Sequence edits in a nanobody directed at a Nitrosovibrio monooxygenase

The target is antibiotic biosynthesis monooxygenase from Nitrosovibrio sp. Nv17.

Target sequence: MVLYFVASMATPATRRGRPFGPGVRAMLAVIYRWKLHAGKEKAFIQAWSRMTALVRRHHGSRGSRLHKAGDETYLAYAQWPDRQTFMAFLAHAPTPAEARLLQSMQDCTKQSFERMEMDMVAGRLDAP

Starting nanobody (VHH), numbered sequentially along the chain: QVQLVESGGGSVQAGGSLRLSCAASGVSFSIEAMGWFRQAPGKQREFVAAIFLRDGSTYYADSVKGRFTITRDNAKNTMYLQMDSLKPEDTAVYYCNAKEYLPGMFFKDYWGQGTQVTVSS

Predicted starting complex, target first:
């Protein structure tokens, strides 16, 4: 039972009464995770950064952060203004530049994992 | 193996309608979306419409919203594009597309051979 939470495209379960923290807006976050081949970290980060810039510029993403976890595992936390914008991105064909960058990321990747789609229900992070 | 076969193209006068069909075979659970793209002479291929297979949600290019409708018949593995209020600028080769989304944001596109739509003024 591998579910992208497409079924979780539903808004968060709304129970009456409890306010979320200040500044909370409805927003979609997407988690991607990879385990890289040893020695490919710099190449992956470079391609990921360039790809992320194109997605922000051309497809309405609010950006992403890439994190190193142990064991050559990398995790990106991507933000979208809403599910419609994310789904429109999923529906488009990549440009040749985007396709080359995705191929570069894939060449660095030993294993990749199913994406997780998450609705933001509270936010307390400082601005970068 | 995903195979896509388009049909239903042809010539029509402005204001008219056409219905495109795309018969799909080999569609697996990893295929998340199907859609239509078009390419006019001298232009790049552009997105027209998409339907997501799990929830049936649809997305349209701004230039076709309100005029085109994408639907899918799951039992027949066939996708349709109903094109109404056609304009000369809709003249293009229309391609059926299926998108396989792989873990890690990777993907593959599958394409049909295309069907010509010509709208005369």
């Amino acid at each position: 039972m591998v579910l992208y939470f497409v079924a979780s495209m539903a808004t968060p379960a709304t129970r009456r009464g409890r306010p979320f923290g200040p500044g909370v807006r409805a927003m979609l976050a997407v988690i991607y995770r990879w385990k890289l081949h040893a020695g490919k970290e710099k190449a992956f980060i470079q391609a990921w950064s360039r790809m992320t810039a194109l997605v922000r510029r051309h497809h309405g993403s609010r950006g992403s952060r890439l994190h190193k976890a142990g064991d050559e595992t990398y995790l990106a936390y991507a933000q979208w203004p809403d599910r419609q914008t994310f789904m429109a991105f999923l529906a488009h064909a990549p440009t040749p530049a985007e396709a080359r960058l995705l191929q570069s990321m894939q060449d660095c990747t030993k294993q990749s994992f199913e994406r997780m789609e998450m609705d933001m229900v509270a936010g307390r992070l400082d601005a970068p | 193996q995903v195979q896509l076969v388009e049909s239903g193209g042809g010539s029509v006068q402005a204001g008219g309608s056409l219905r495109l069909s795309c018969a799909a075979s080999g569609v697996s659970f990893s295929i998340e979306a199907m859609g239509w793209f078009r390419q006019a002479p001298g232009k790049q291929r552009e997105f027209v419409a998409a339907i997501f297979l799990r929830d049936g949600s649809t997305y349209y290019a701004d230039s076709v919203k309100g005029r085109f409708t994408i639907t899918r018949d799951n039992a027949k593995n066939t996708m349709y594009l109903q094109m109404d209020s056609l304009k000369p600028e809709d003249t293009a080769v229309y391609y059926c597309n299926a998108k396989e989304y792989l873990p890690g944001m990777f993907f593959k596109d599958y394409w049909g051979q295309g069907t010509q739509v010509t709208v005369s003024s």

All structures and binding outcomes here are computational predictions, not measurements.

The first variant, K99L in CDR3, is predicted to be strongly deleterious relative to the starting design, the initial reference. Binder K99 lies against target L90, A91 and H92 and hydrogen bonds to the H92 backbone. With leucine, no reliable pose emerges, which suggests that the site needs the reach or polar tip of lysine.

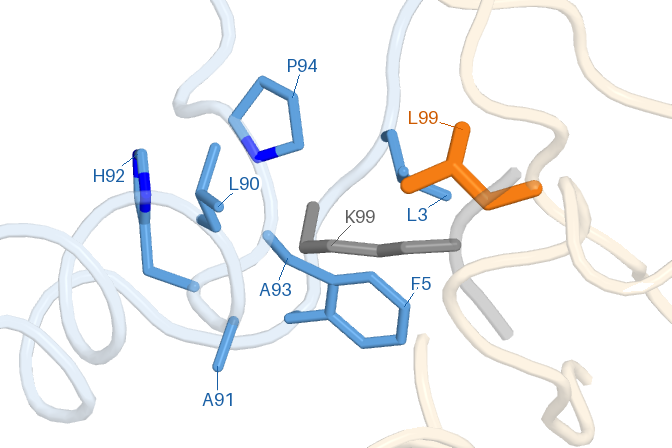
K99L beside target L90, A91, H92 and A93, with the old side chain gray, the new one orange and target residues blue. In every panel, a dashed line is a polar contact in that particular model; the text follows the consensus of the predictions, so the two can differ.

Combining F106L and D109T in CDR3 makes predicted affinity fall sharply. In the reference, binder F106 rests on target W34, M105 and Q106, while binder D109 only grazes target A93 and P94. The variant cannot be placed with confidence, and the two effects are not separated here.

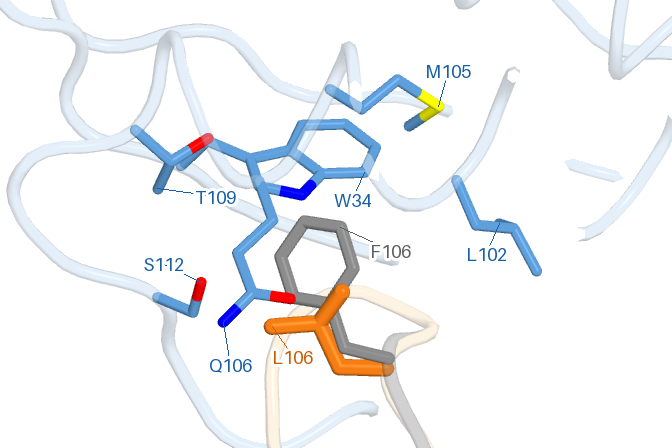
F106L with target W34, M105 and Q106.

With L102Y and G104M, also in CDR3, computed binding goes down steeply. Binder L102 has no stable contact, but the backbone of binder G104 hydrogen bonds to target W34 and F113. The new binding mode is uncertain. A side chain at 104 may obstruct this close approach, although the tyrosine could also contribute.

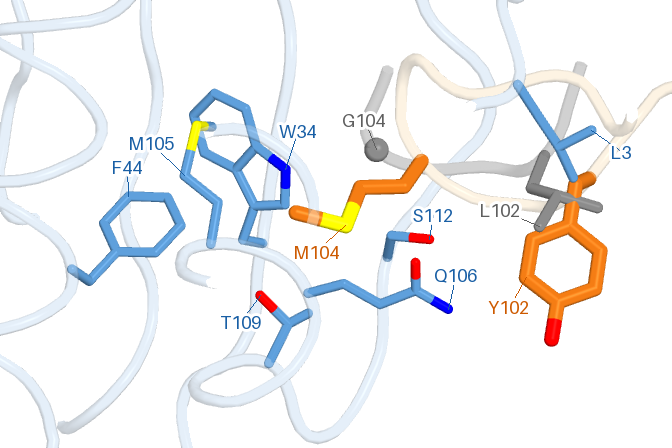
G104M and L102Y with target W34, T109 and S112.

The CDR2 pair F52V and Y59K scores below the reference. Binder F52 covers target M87, L90 and A91, whereas valine reaches only M87. Lysine gives up the packing of binder Y59 on target Q84 and M87, and the shifted pose brings binder R54 near the like-charged target R83. Lost aromatic surface and repulsion are both plausible causes.

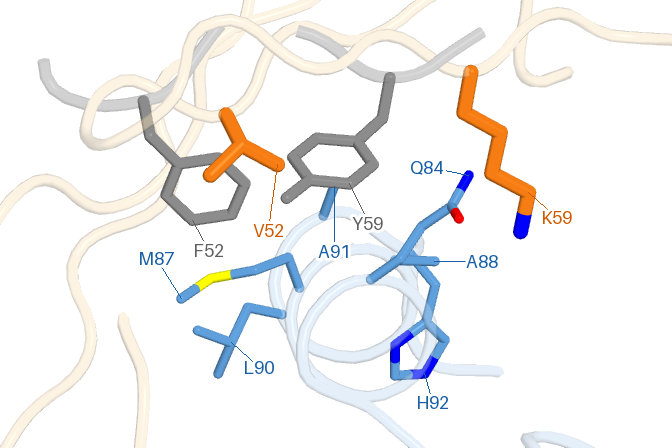
F52V and Y59K with target Q84, M87, L90 and A91.

F106L alone is expected to give a weaker binder. Leucine keeps target Q106 and picks up target L3, but loses target W34 and M105. As the pose moves, neighboring binder M105 also separates from target L102 and M105. The ring at 106 thus appears to help seat this stretch of CDR3.

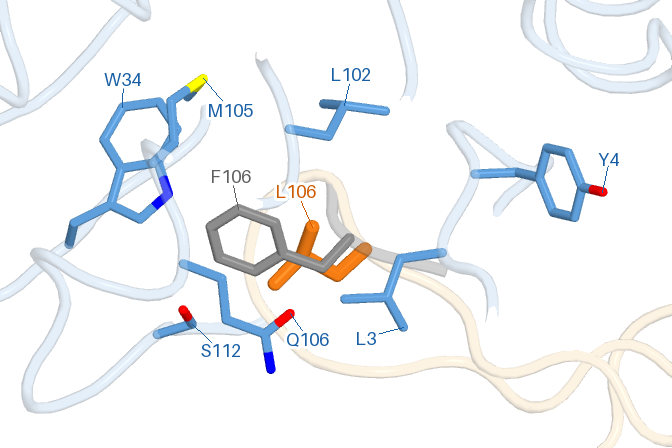
F106L with target L3, W34, M105 and Q106.

Predicted affinity falls when F52Y and D55F are introduced in CDR2. Binder Y52 gains a hydrogen bond to target R115 but loses target A91, and binder F55 merely brushes target M87 where aspartate had no steady contact. The added bond apparently does not make up for the altered fit, though neither edit is isolated.

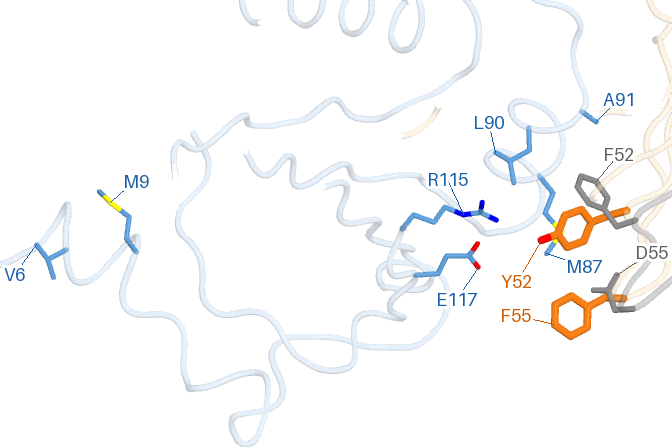
F52Y and D55F with target M87, L90, A91 and R115.

Y59T in CDR2 with Y101N in CDR3 is predicted to be neutral. Both smaller residues make only marginal contact, giving up packing on target Q84, M87 and L90 and a hydrogen bond to the L90 backbone. Binder M105 gains target F5, but binder F106 and F107 also lose packing, so the contacts do not readily explain the tolerance.

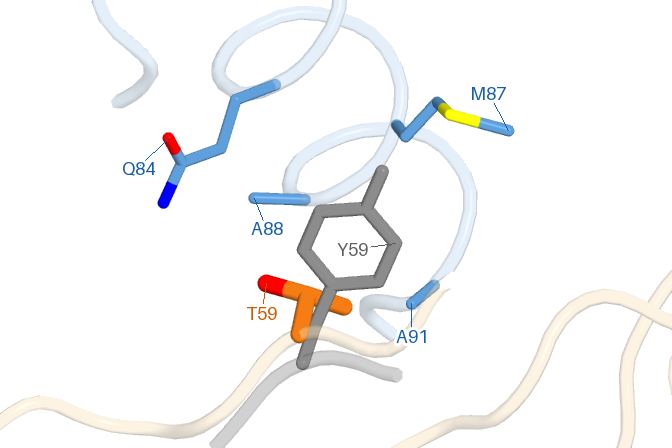
Y59T with target Q84, M87, A88 and A91.

A33I in CDR1 with F106W in CDR3 scores above the reference and replaces it. Isoleucine reaches target L90 and A91, where alanine made no lasting contact. Tryptophan retains target W34, M105 and Q106, adds target L102 and T109, and hydrogen bonds to target S112, although some contacts elsewhere are lost. Fuller nonpolar packing probably accounts for the gain, but either edit could supply it.

Before this pair in the order of testing, and so compared with the starting design, comes the single edit F106T, which is predicted to be deleterious. Threonine only skims target Q106, and binder Y101 and P103 lose their hydrogen bonds to target L90 and S112. Like leucine, it seems too small to fill the site beside target W34.

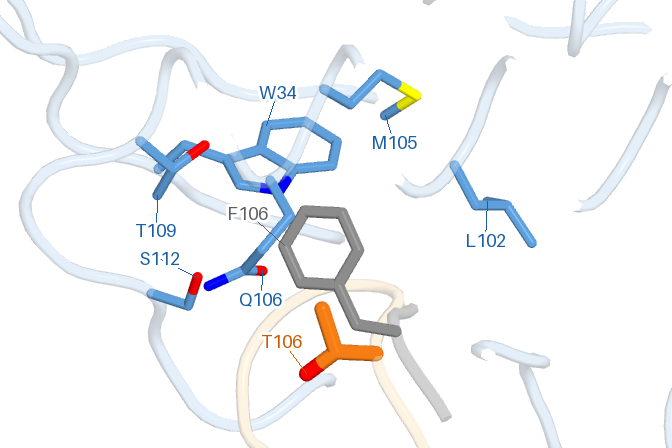
F106T with target W34, M105, Q106 and S112.

The A33I and F106W variant, with its higher predicted affinity, is therefore the one carried forward. Its broad indole ring fits the size preference suggested by both smaller replacements at binder position 106.

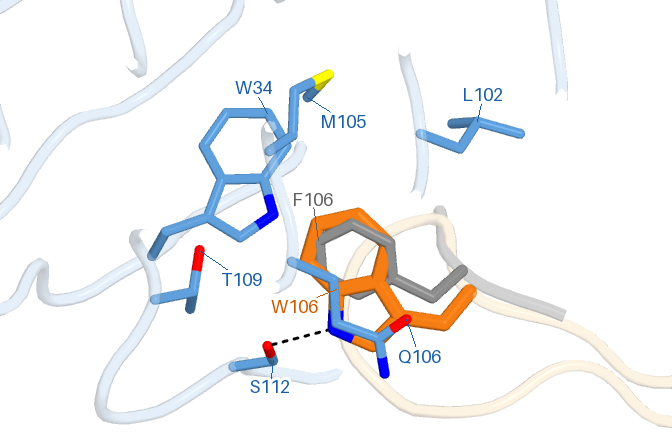
F106W with target W34, L102, M105, Q106, T109 and S112.

On this new reference, Y59H with K99Y sends computed binding down sharply. Histidine trades target Q84 and M87 for A88. Tyrosine at 99 hydrogen bonds to the backbone of target H92 and A93 but leaves target L90. Together with K99L, this suggests that the slender, charged lysine is hard to replace, although Y59H may share responsibility.

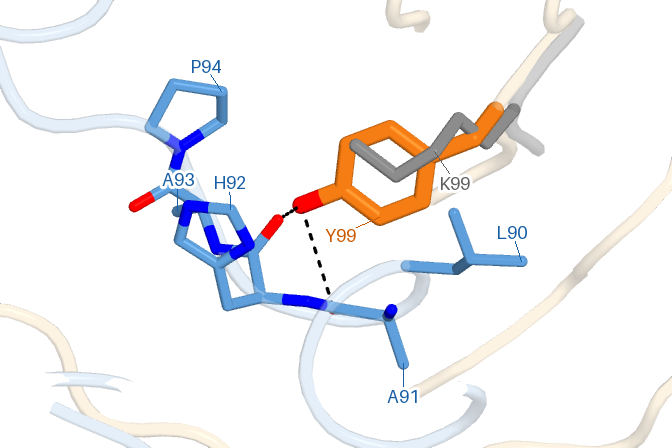
K99Y with target L90, A91, H92 and A93.

R54H in CDR2 with Y101V scores about level with the reference and is not kept. Removing binder R54 eliminates both a salt bridge to target E117 and a close approach to the positive target R83, effects that may cancel. Valine loses the tyrosine's contacts with target L90, while binder framework residue W111 regains target A93.

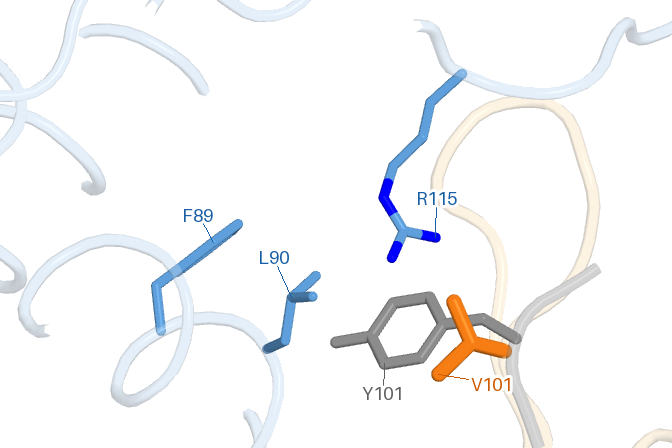
Y101V with target F89, L90 and R115.

Predicted affinity is essentially unchanged by Y59F with the CDR3 edit F107L, and the reference stands. Phenylalanine at 59 preserves packing on target Q84 and M87, suggesting that the hydroxyl is dispensable. Leucine at 107 keeps target P94 but no longer reaches target L102.

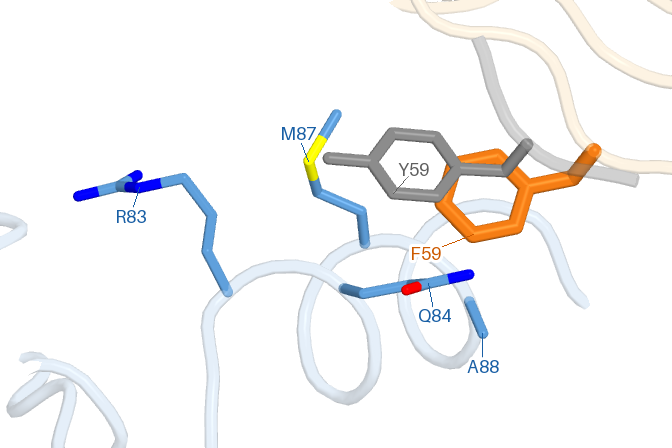
Y59F with target Q84, M87 and A88.

The single CDR3 edit M105P is predicted to be beneficial and joins the reference. Proline keeps methionine's contacts with target Y32 and W34 but not target L102. In the shifted pose, binder Y101 leaves target L90 to lie against target E114 and hydrogen bond to the R115 backbone, while binder W106 loses its bond to target S112. Proline restricts the backbone, so it may hold the loop in a shape that suits this surface.

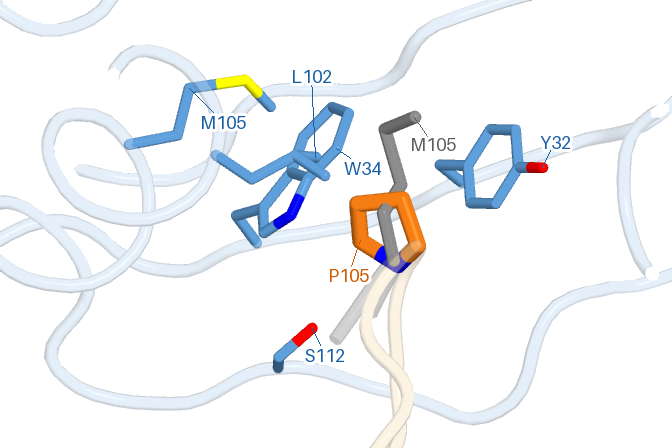
M105P with target Y32, W34 and L102.

With S28L in CDR1 and P103K in CDR3, computed binding goes up, and both edits are carried forward. Position 28 has no steady target contact before or after. Lysine keeps target F113 and packs along target S112, replacing a backbone hydrogen bond, and binder P105 now reaches target L102. Its location makes P103K the likelier contributor, but it is not tested alone and forms no salt bridge.

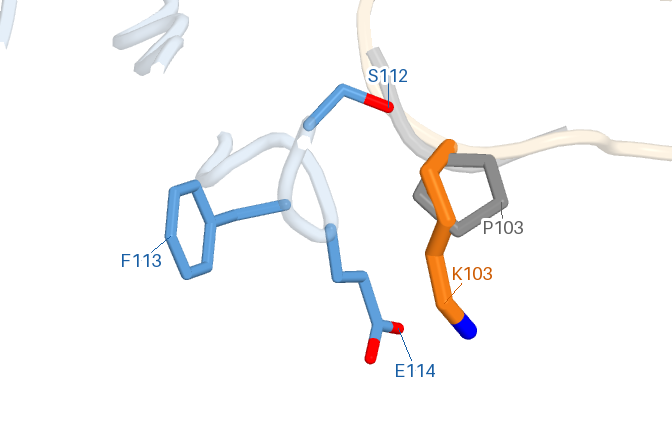
P103K with target S112, F113 and E114.

The variant carrying Y101I and L102G is expected to be a much weaker binder. Isoleucine contacts target L90 instead of E114 and R115, glycine loses a slight contact with target S112, and binder framework residue F47 leaves target A91. Earlier variants replacing Y101 are neutral, so the tyrosine may matter more in its new position, or glycine may make the loop too flexible.

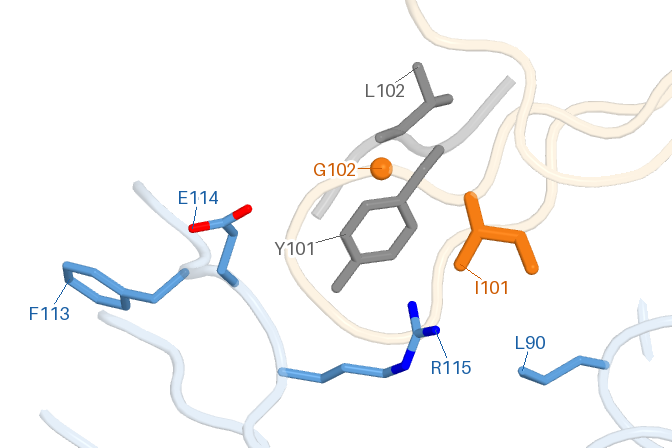
Y101I and L102G with target L90, F113, E114 and R115.

The best design overall carries S28L, A33I, P103K, M105P and F106W. Its predicted binding is far above that of the start, and its interface is modelled with confidence.

Final sequence: QVQLVESGGGSVQAGGSLRLSCAASGVLFSIEIMGWFRQAPGKQREFVAAIFLRDGSTYYADSVKGRFTITRDNAKNTMYLQMDSLKPEDTAVYYCNAKEYLKGPWFKDYWGQGTQVTVSS

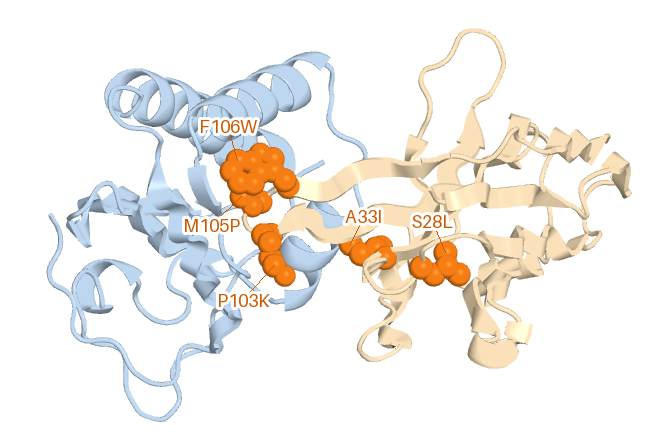
The final complex, with the target pale blue, the binder pale orange and side chains that differ from the start as orange spheres.

The predictions favor a binder that covers two parts of this target. The stretch from target M87 to A93 takes nonpolar side chains, supplied by binder I33, F37, F47, F52 and W111, along with a lysine at 99 that reaches the target H92 backbone. Around target W34 and from target L102 to R115, the favored CDR3 has tyrosine at 101, lysine at 103, glycine at 104 for backbone pairing with target F113, proline at 105 and a large aromatic residue at 106. Binder E32 adds a salt bridge to target R115, while binder positions 54, 59 and 107 tolerate some substitutions. The predictions argue against replacing K99 or shrinking residue 106 and, less certainly because the edits are paired, against altering F52, adding bulk at 104 or placing glycine at 102.